Interviewer: The starting design is a 69-residue minibinder with this sequence: DDALLEKYAKEFAESQRPIIEKVIERSRKKLGEDVTAEQVNQELKKAGFVLDNKPLAEAMLEEVEELMQ

Its target is a four-helix bundle protein from the Microgenomates group: MIREVTDLQVYKNALEALPLVYDLANQIPESHRKLKGQLIECGESIPAHIAEGFGKKRSEKEFKRFLEIAMGTSDELITHVQVVKILAKRISRINQKLCDILIDRYKIESKQLQQFIKNWKTYSY

Predicted starting complex, target first:
């Protein structure tokens, strides 16, 4: 039963991944501060987009539109982590295994958003 | 720092309990009450849990096994 945005697994997954995003971001050197900022922004924007769409869920079209934005942001974050993995080959402080975990988690996030968007045809809050 | 990464993997698997429980229930209805943890894991993969990271995949399987007991 979905009564609040916090009942959505895709929302919980996005919030619960943030500590890992912050941990990885803290490993990025100052010379790449823009990449660090983009990584953090993507991570924080995903649950924000989901919550905004949920607030507009009386319109199925608007809810799906914001979920699609969240999915696109999740895909963008994956690309940023792939870039961080390239840096990890030259900067030992950057944990490549953490990158791999984040890539897997956001691949799941994108897939679950895709499935949720596709299957949103029943009554929900 | 493998200990931290194992912690993250276990926390993620625990957070997925509601989805895992639903997949277990669906699997038992579809495949019978004697469905195995491996069969449930295959159903999870169909739901998008295709995990290339070994500690994460292992943590997910362990959670499935625990919930089926």
């Amino acid at each position: 039963m979905i009564r609040e945005v916090t009942d959505l697994q895709v929302y919980k997954n996005a919030l619960e991944a943030l500590p890992l995003v912050y941990d990885l971001a803290n490993q990025i050197p100052e010379s790449h501060r823009k990449l660090k900022g983009q990584l953090i922004e993507c991570g924080e924007s995903i649950p924000a987009h989901i919550a905004e769409g949920f607030g507009k869920k009386r319109s199925e079209k608007e809810f799906k539109r914001f979920l699609e934005i969240a999915m696109g942001t999740s895909d963008e974050l994956i690309t940023h982590v792939q870039v961080v993995k390239i840096l990890a080959k030259r900067i030992s402080r950057i944990n490549q295994k953490l990158c791999d975990i984040l890539i897997d988690r956001y691949k799941i996030e994108s897939k679950q958003l895709q499935q949720f968007i596709k299957n949103w045809k029943t009554y929900s809050y | 720092d493998d200990a931290l990464l194992e912690k993250y993997a276990k926390e993620f698997a625990e957070s997925q309990r509601p989805i895992i429980e639903k997949v277990i229930e669906r699997s038992r209805k579809k495949l019978g009450e004697d469905v195995t943890a491996e069969q449930v894991n295959q159903e999870l993969k169909k739901a998008g849990f295709v995990l290339d990271n070994k500690p994460l995949a292992e943590a997910m399987l362990e959670e499935v096994e625990e919930l089926m007991q």

How does the binder sit?

Designer: All structures and binding effects here are computed, and none is measured. The binder's first helix lies along the bundle. Its Leu5, Tyr8 and Phe12 cover target side chains including Leu20, Leu98, Ile101 and Ile108, while its Asp2 forms a salt bridge with target Lys97. The binder loop following helix 2 rests against target Asp104 and Ile108.

Interviewer: What does Q42E, in binder helix 2, do?

Designer: Computed binding stays about the same. Neither glutamine nor glutamate makes lasting contact with the target, so the added charge probably has little to act on. The parent sequence is unchanged.

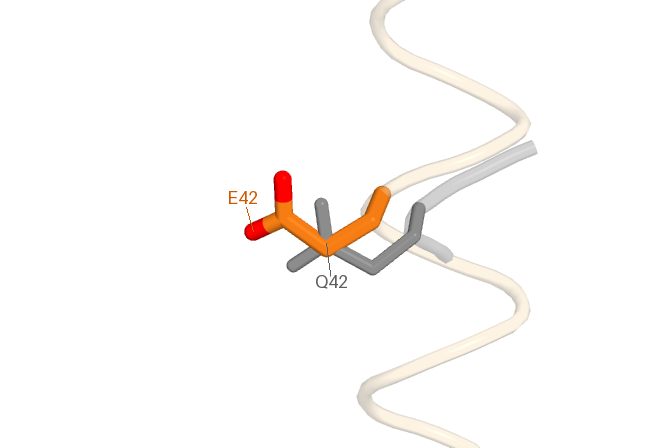
Q42E has no target residue near enough to draw; close-ups show old side chains in gray, new ones in orange and target residues in blue. The close-ups each come from a single predicted structure, whose polar contacts are dashed; a bond that most other predictions lack is treated as absent in the text.

Interviewer: And F49L, in the loop?

Designer: Predicted affinity is essentially level. Phe49 lies against target Ile108, whereas the smaller leucine meets Gln112. Binder Leu51 also gains contact with target Lys107, and binder Asp52 leaves target Asp104, shedding both a backbone hydrogen bond and a likely repulsion. These shifts may cancel, and the mutant is set aside.

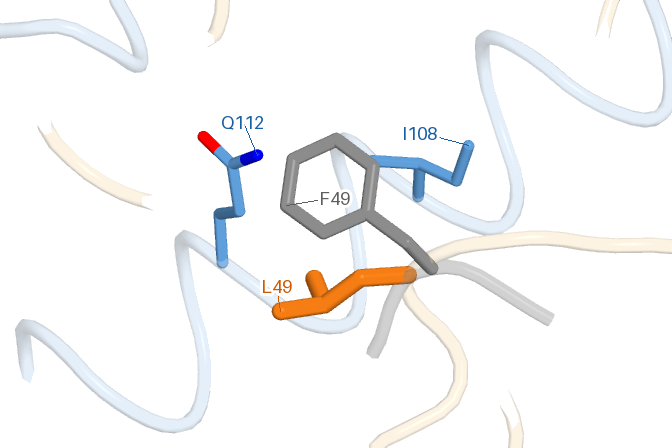
F49L with target Ile108 and Gln112.

Interviewer: What about A9K, in helix 1?

Designer: Computed binding goes up sharply. Alanine has no stable partner, but lysine reaches target Ile101, plausibly using its long hydrocarbon stem to cover that nonpolar side chain. The loop shifts too: binder Phe49 moves from target Ile108 to Gln112, and binder Asp52 again leaves Asp104. This mutant becomes the parent sequence.

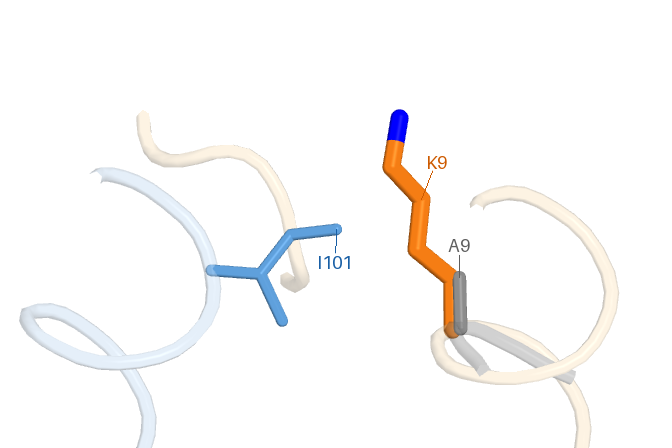
A9K with target Ile101.

Interviewer: How does the loop replacement P55E fare?

Designer: It is predicted to weaken binding greatly. Proline nestles against target Asp100, Ile101 and Asp104. Glutamate trades that fit for a salt bridge with target Lys97, which binder Asp2 then loses. A rigid, uncharged ring probably suits this acidic patch better, so Pro55 stays.

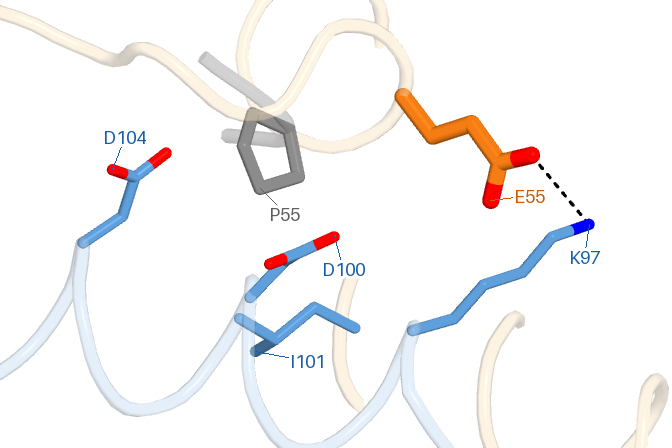
P55E with target Lys97, Asp100, Ile101 and Asp104.

Interviewer: And L5Y, in helix 1?

Designer: Predicted affinity is much lower. Leucine fits against target Lys97, Leu98 and Ile101. Tyrosine loses Leu98, and binder Pro55 comes away from target Asp100 and Ile101. The larger, flat ring seems to fit poorly here, and leucine is kept.

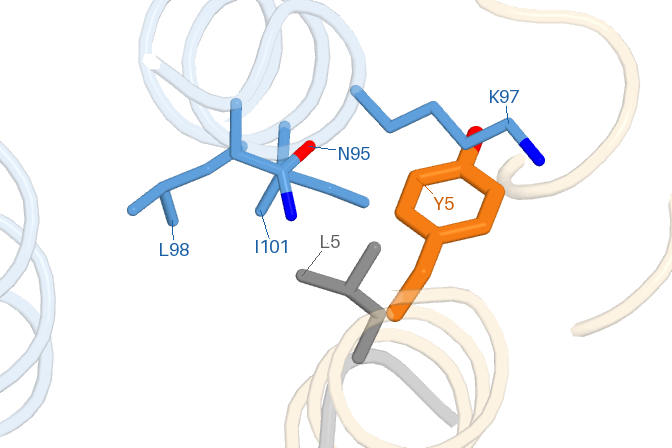
L5Y with target Asn95, Lys97, Leu98 and Ile101.

Interviewer: What happens with K22Y, farther along that helix?

Designer: Computed binding goes down steeply. Lys22 hydrogen-bonds to target Ser124 and leans on Tyr125. The mutant cannot be placed reliably, so I can only suggest that a stiff ring substitutes badly for a flexible, charged chain. Lysine remains.

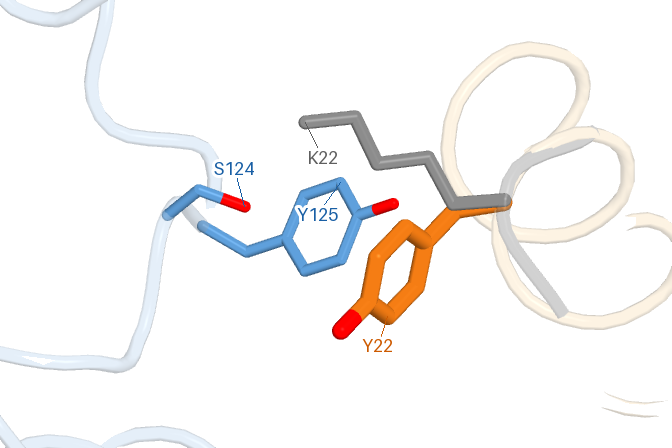
K22Y, laid onto the parent sequence's pose, with target Ser124 and Tyr125.

Interviewer: And I19Q, one turn earlier?

Designer: This replacement is predicted to weaken binding substantially. Isoleucine touches target Gln9 and Tyr125. Glutamine keeps only Gln9, and binder Lys22 loses Tyr125 as well. A branched, nonpolar side chain probably supports that aromatic ring better, so Ile19 stays.

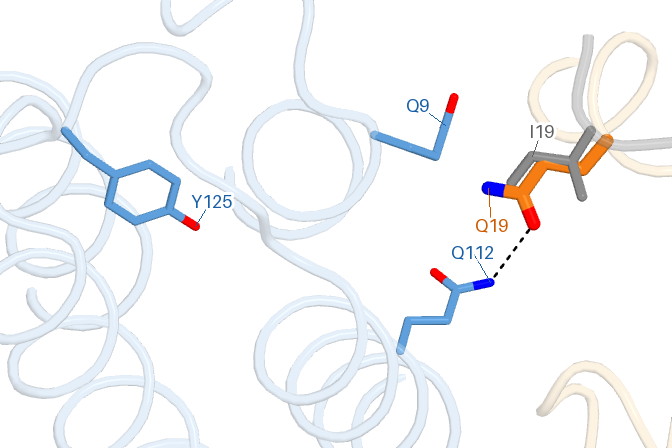
I19Q with target Gln9, Gln112 and Tyr125.

Interviewer: What does L56Y do, in helix 3?

Designer: Predicted affinity is far lower. Leucine sits against target Asp104 and Arg105, with a backbone hydrogen bond to Asp104. Tyrosine preserves all that, adding contact with Ile101 and a hydrogen bond to Arg105. The contacts therefore don't explain the drop, and the parent sequence keeps leucine.

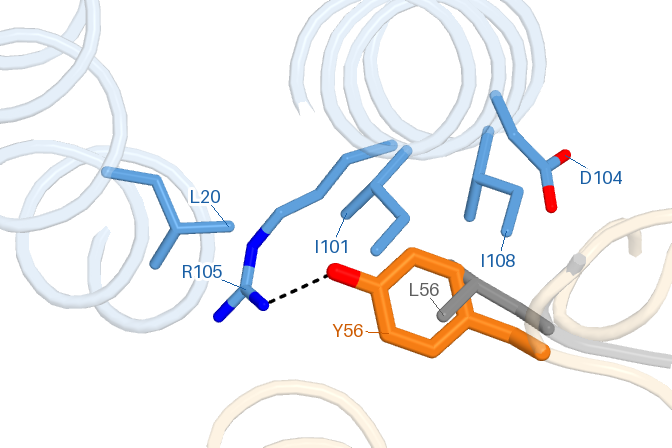
L56Y with target Leu20, Ile101, Asp104, Arg105 and Ile108.

Interviewer: How about F12L, in helix 1?

Designer: Computed binding goes down a long way. Phenylalanine covers target Arg105 and Ile108, while the mutant has no dependable modelled position. Leucine is also hydrophobic, so the ring's size and flat face may be what matters. Phe12 is retained.

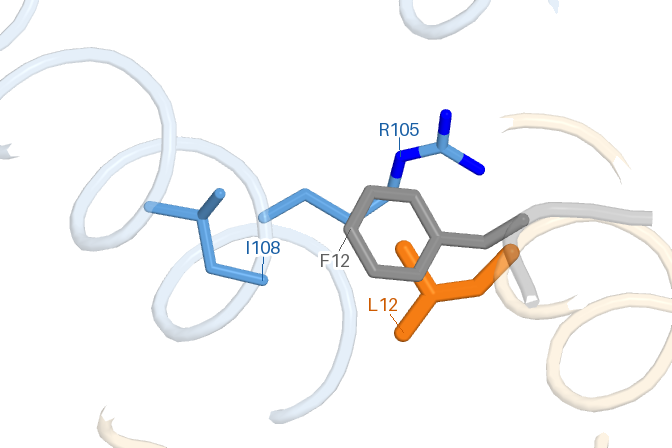
F12L with target Arg105 and Ile108.

Interviewer: And L56K, in helix 3?

Designer: Predicted affinity is much lower. Where leucine lies against target Asp104 and Arg105, lysine leaves the binder's placement uncertain. Taken with the tyrosine result, this suggests that the site prefers a compact, nonpolar side chain. Leu56 stays.

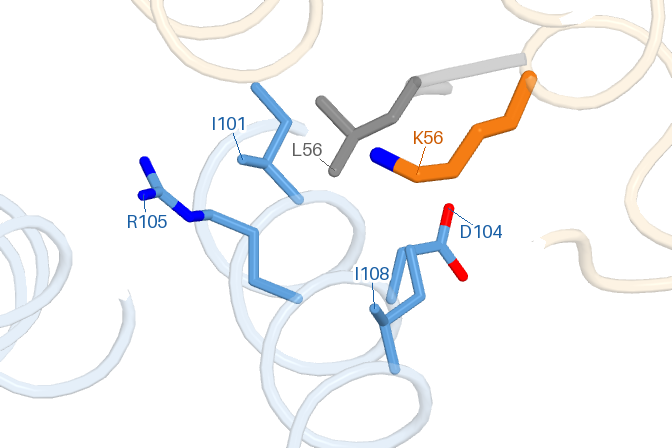
L56K with target Ile101, Asp104, Arg105 and Ile108.

Interviewer: What of S15V, in helix 1?

Designer: It is predicted to weaken binding markedly. Valine retains serine's backbone hydrogen bond to target Gln9 and newly presses against Asn13 and Glu16, while binder Ala47 loses a backbone hydrogen bond to target Gln115. Nonpolar bulk may be unwelcome among these polar neighbours, so serine is kept.

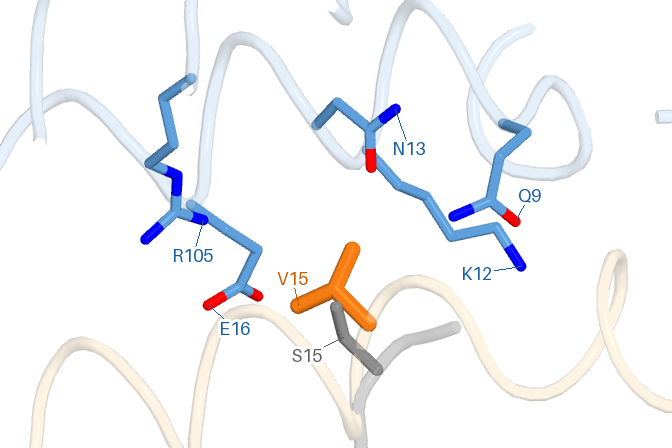
S15V with target Gln9, Lys12, Asn13, Glu16 and Arg105.

Interviewer: What about F49M and K54G together, both in the loop?

Designer: Computed binding goes up. Phe49 contacts target Gln112 and Tyr125, whereas methionine only grazes Ile108 and Gln112. Lys54 lies against target Asp104 but also near the positive Lys107, and glycine merely brushes Asp104. Removing that repulsion or freeing the loop could help, though neither replacement can be credited alone. Both enter the parent sequence.

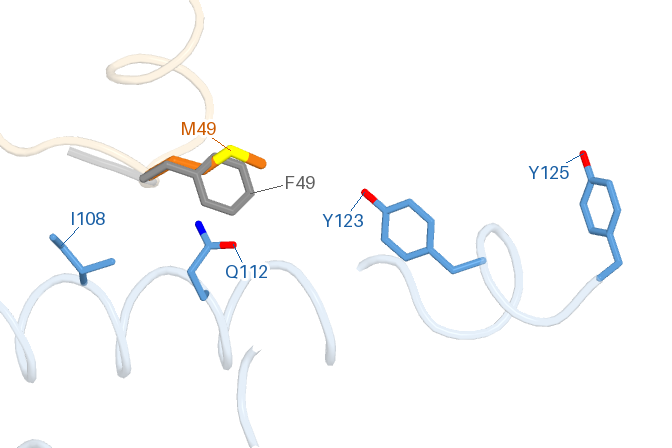
F49M with target Ile108, Gln112, Tyr123 and Tyr125.

Interviewer: And K9E in helix 1, paired with L51F in the loop?

Designer: Predicted affinity hardly moves. Like lysine, Glu9 touches target Ile101, and it adds a salt bridge with Lys97. Leu51 contacts target Asp104, Lys107, Ile108 and Lys111, but phenylalanine keeps only Lys107 and Ile108. Reach may matter more than charge at binder position 9, although the two effects could offset each other. Neither is carried forward.

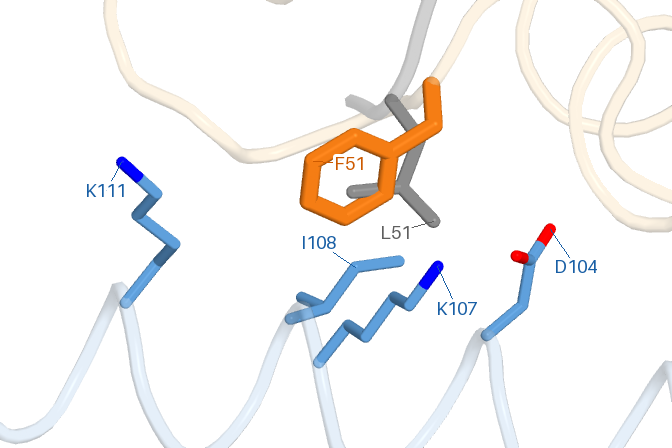
L51F with target Asp104, Lys107, Ile108 and Lys111.

Interviewer: How does G54S fare in the loop?

Designer: Computed binding holds roughly steady. Serine turns glycine's glancing contact with target Asp104 into a hydrogen bond, while binder Ala47 and Gly48 lose backbone hydrogen bonds to target Gln112 and others form. The exchange appears about even, and Gly54 remains.

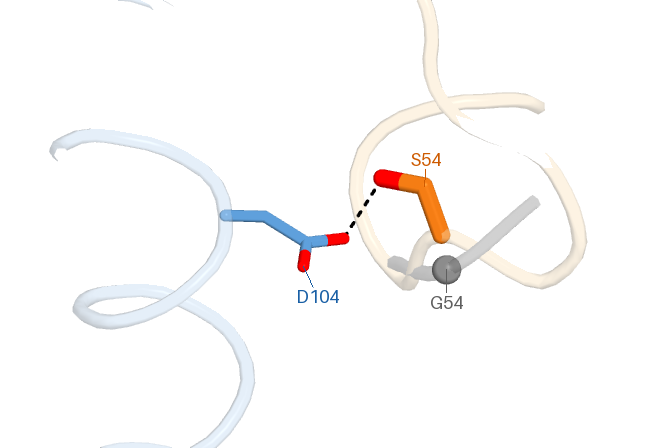
G54S with target Asp104.

Interviewer: And L51D, in the same loop?

Designer: Predicted affinity is higher. Aspartate gives up leucine's contacts with target Asp104, Lys107, Ile108 and Lys111, and sits near the like charge of Asp104. Binder Ser15 and Gln16 gain hydrogen bonds to target Gln9 and Gln112, but they also do so in the previous two mutants, so the contacts leave the gain unexplained. Asp51 joins the parent sequence.

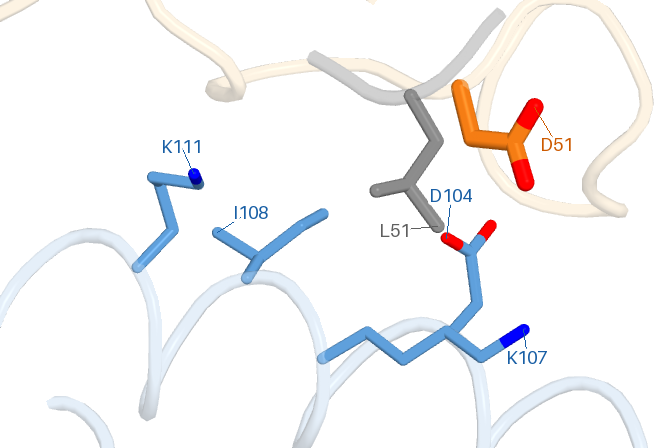
L51D with target Asp104, Lys107, Ile108 and Lys111.

Interviewer: What do F12L and K22F do together in helix 1?

Designer: The pair is predicted to weaken binding severely. Leu12 retains target Arg105 and reaches Leu20 but loses Ile108, while Phe22 lacks lysine's contact with target Tyr125. Their effects can't be separated, though both echo earlier results at these positions. The parent sequence stands.

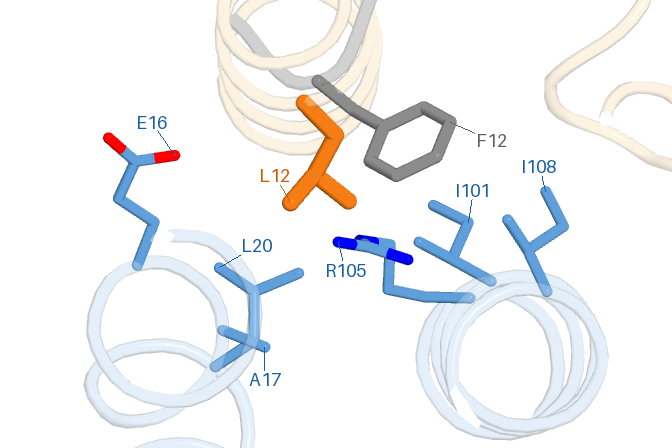
F12L with target Glu16, Ala17, Leu20, Ile101, Arg105 and Ile108.

Interviewer: Which design comes out best overall?

Designer: The one carrying A9K, F49M, L51D and K54G, whose predicted affinity is far higher than the starting design's and whose interface is confidently modelled: DDALLEKYKKEFAESQRPIIEKVIERSRKKLGEDVTAEQVNQELKKAGMVDDNGPLAEAMLEEVEELMQ

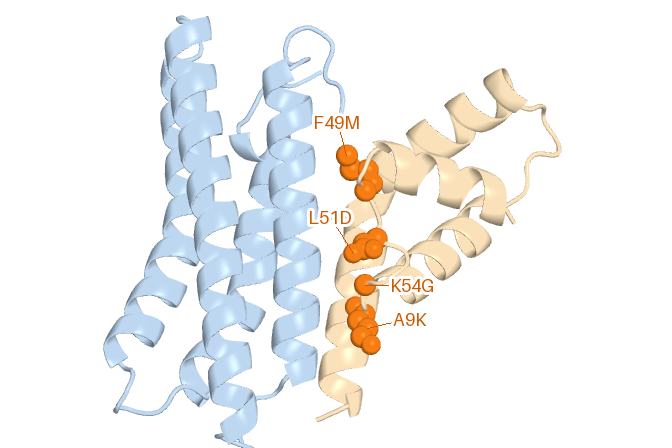
The final complex, with the target pale blue, the binder pale orange and side chains differing from the start as orange spheres.

Interviewer: So what does this target want from a binder?

Designer: The predictions favor a first helix with compact, nonpolar Leu5 against target Leu98 and Ile101, a long side chain at position 9 reaching Ile101, and aromatic Phe12 over Arg105 and Ile108. Farther along, they favor small Ser15, with branched Ile19 and flexible Lys22 beside target Tyr125. Binder Asp2, Tyr8 and Gln16 supply polar contacts, though no mutant tests them.

Around target Asp104, the predictions favor rigid Pro55 and compact Leu56, with Met49, Asp51 and Gly54 in the more tolerant stretch before them. They argue against rings at binder positions 5, 22 and 56, a smaller side chain at 12, nonpolar bulk at 15, a polar one at 19 and charge at 55 or 56. Extra contacts alone do not reliably raise computed binding.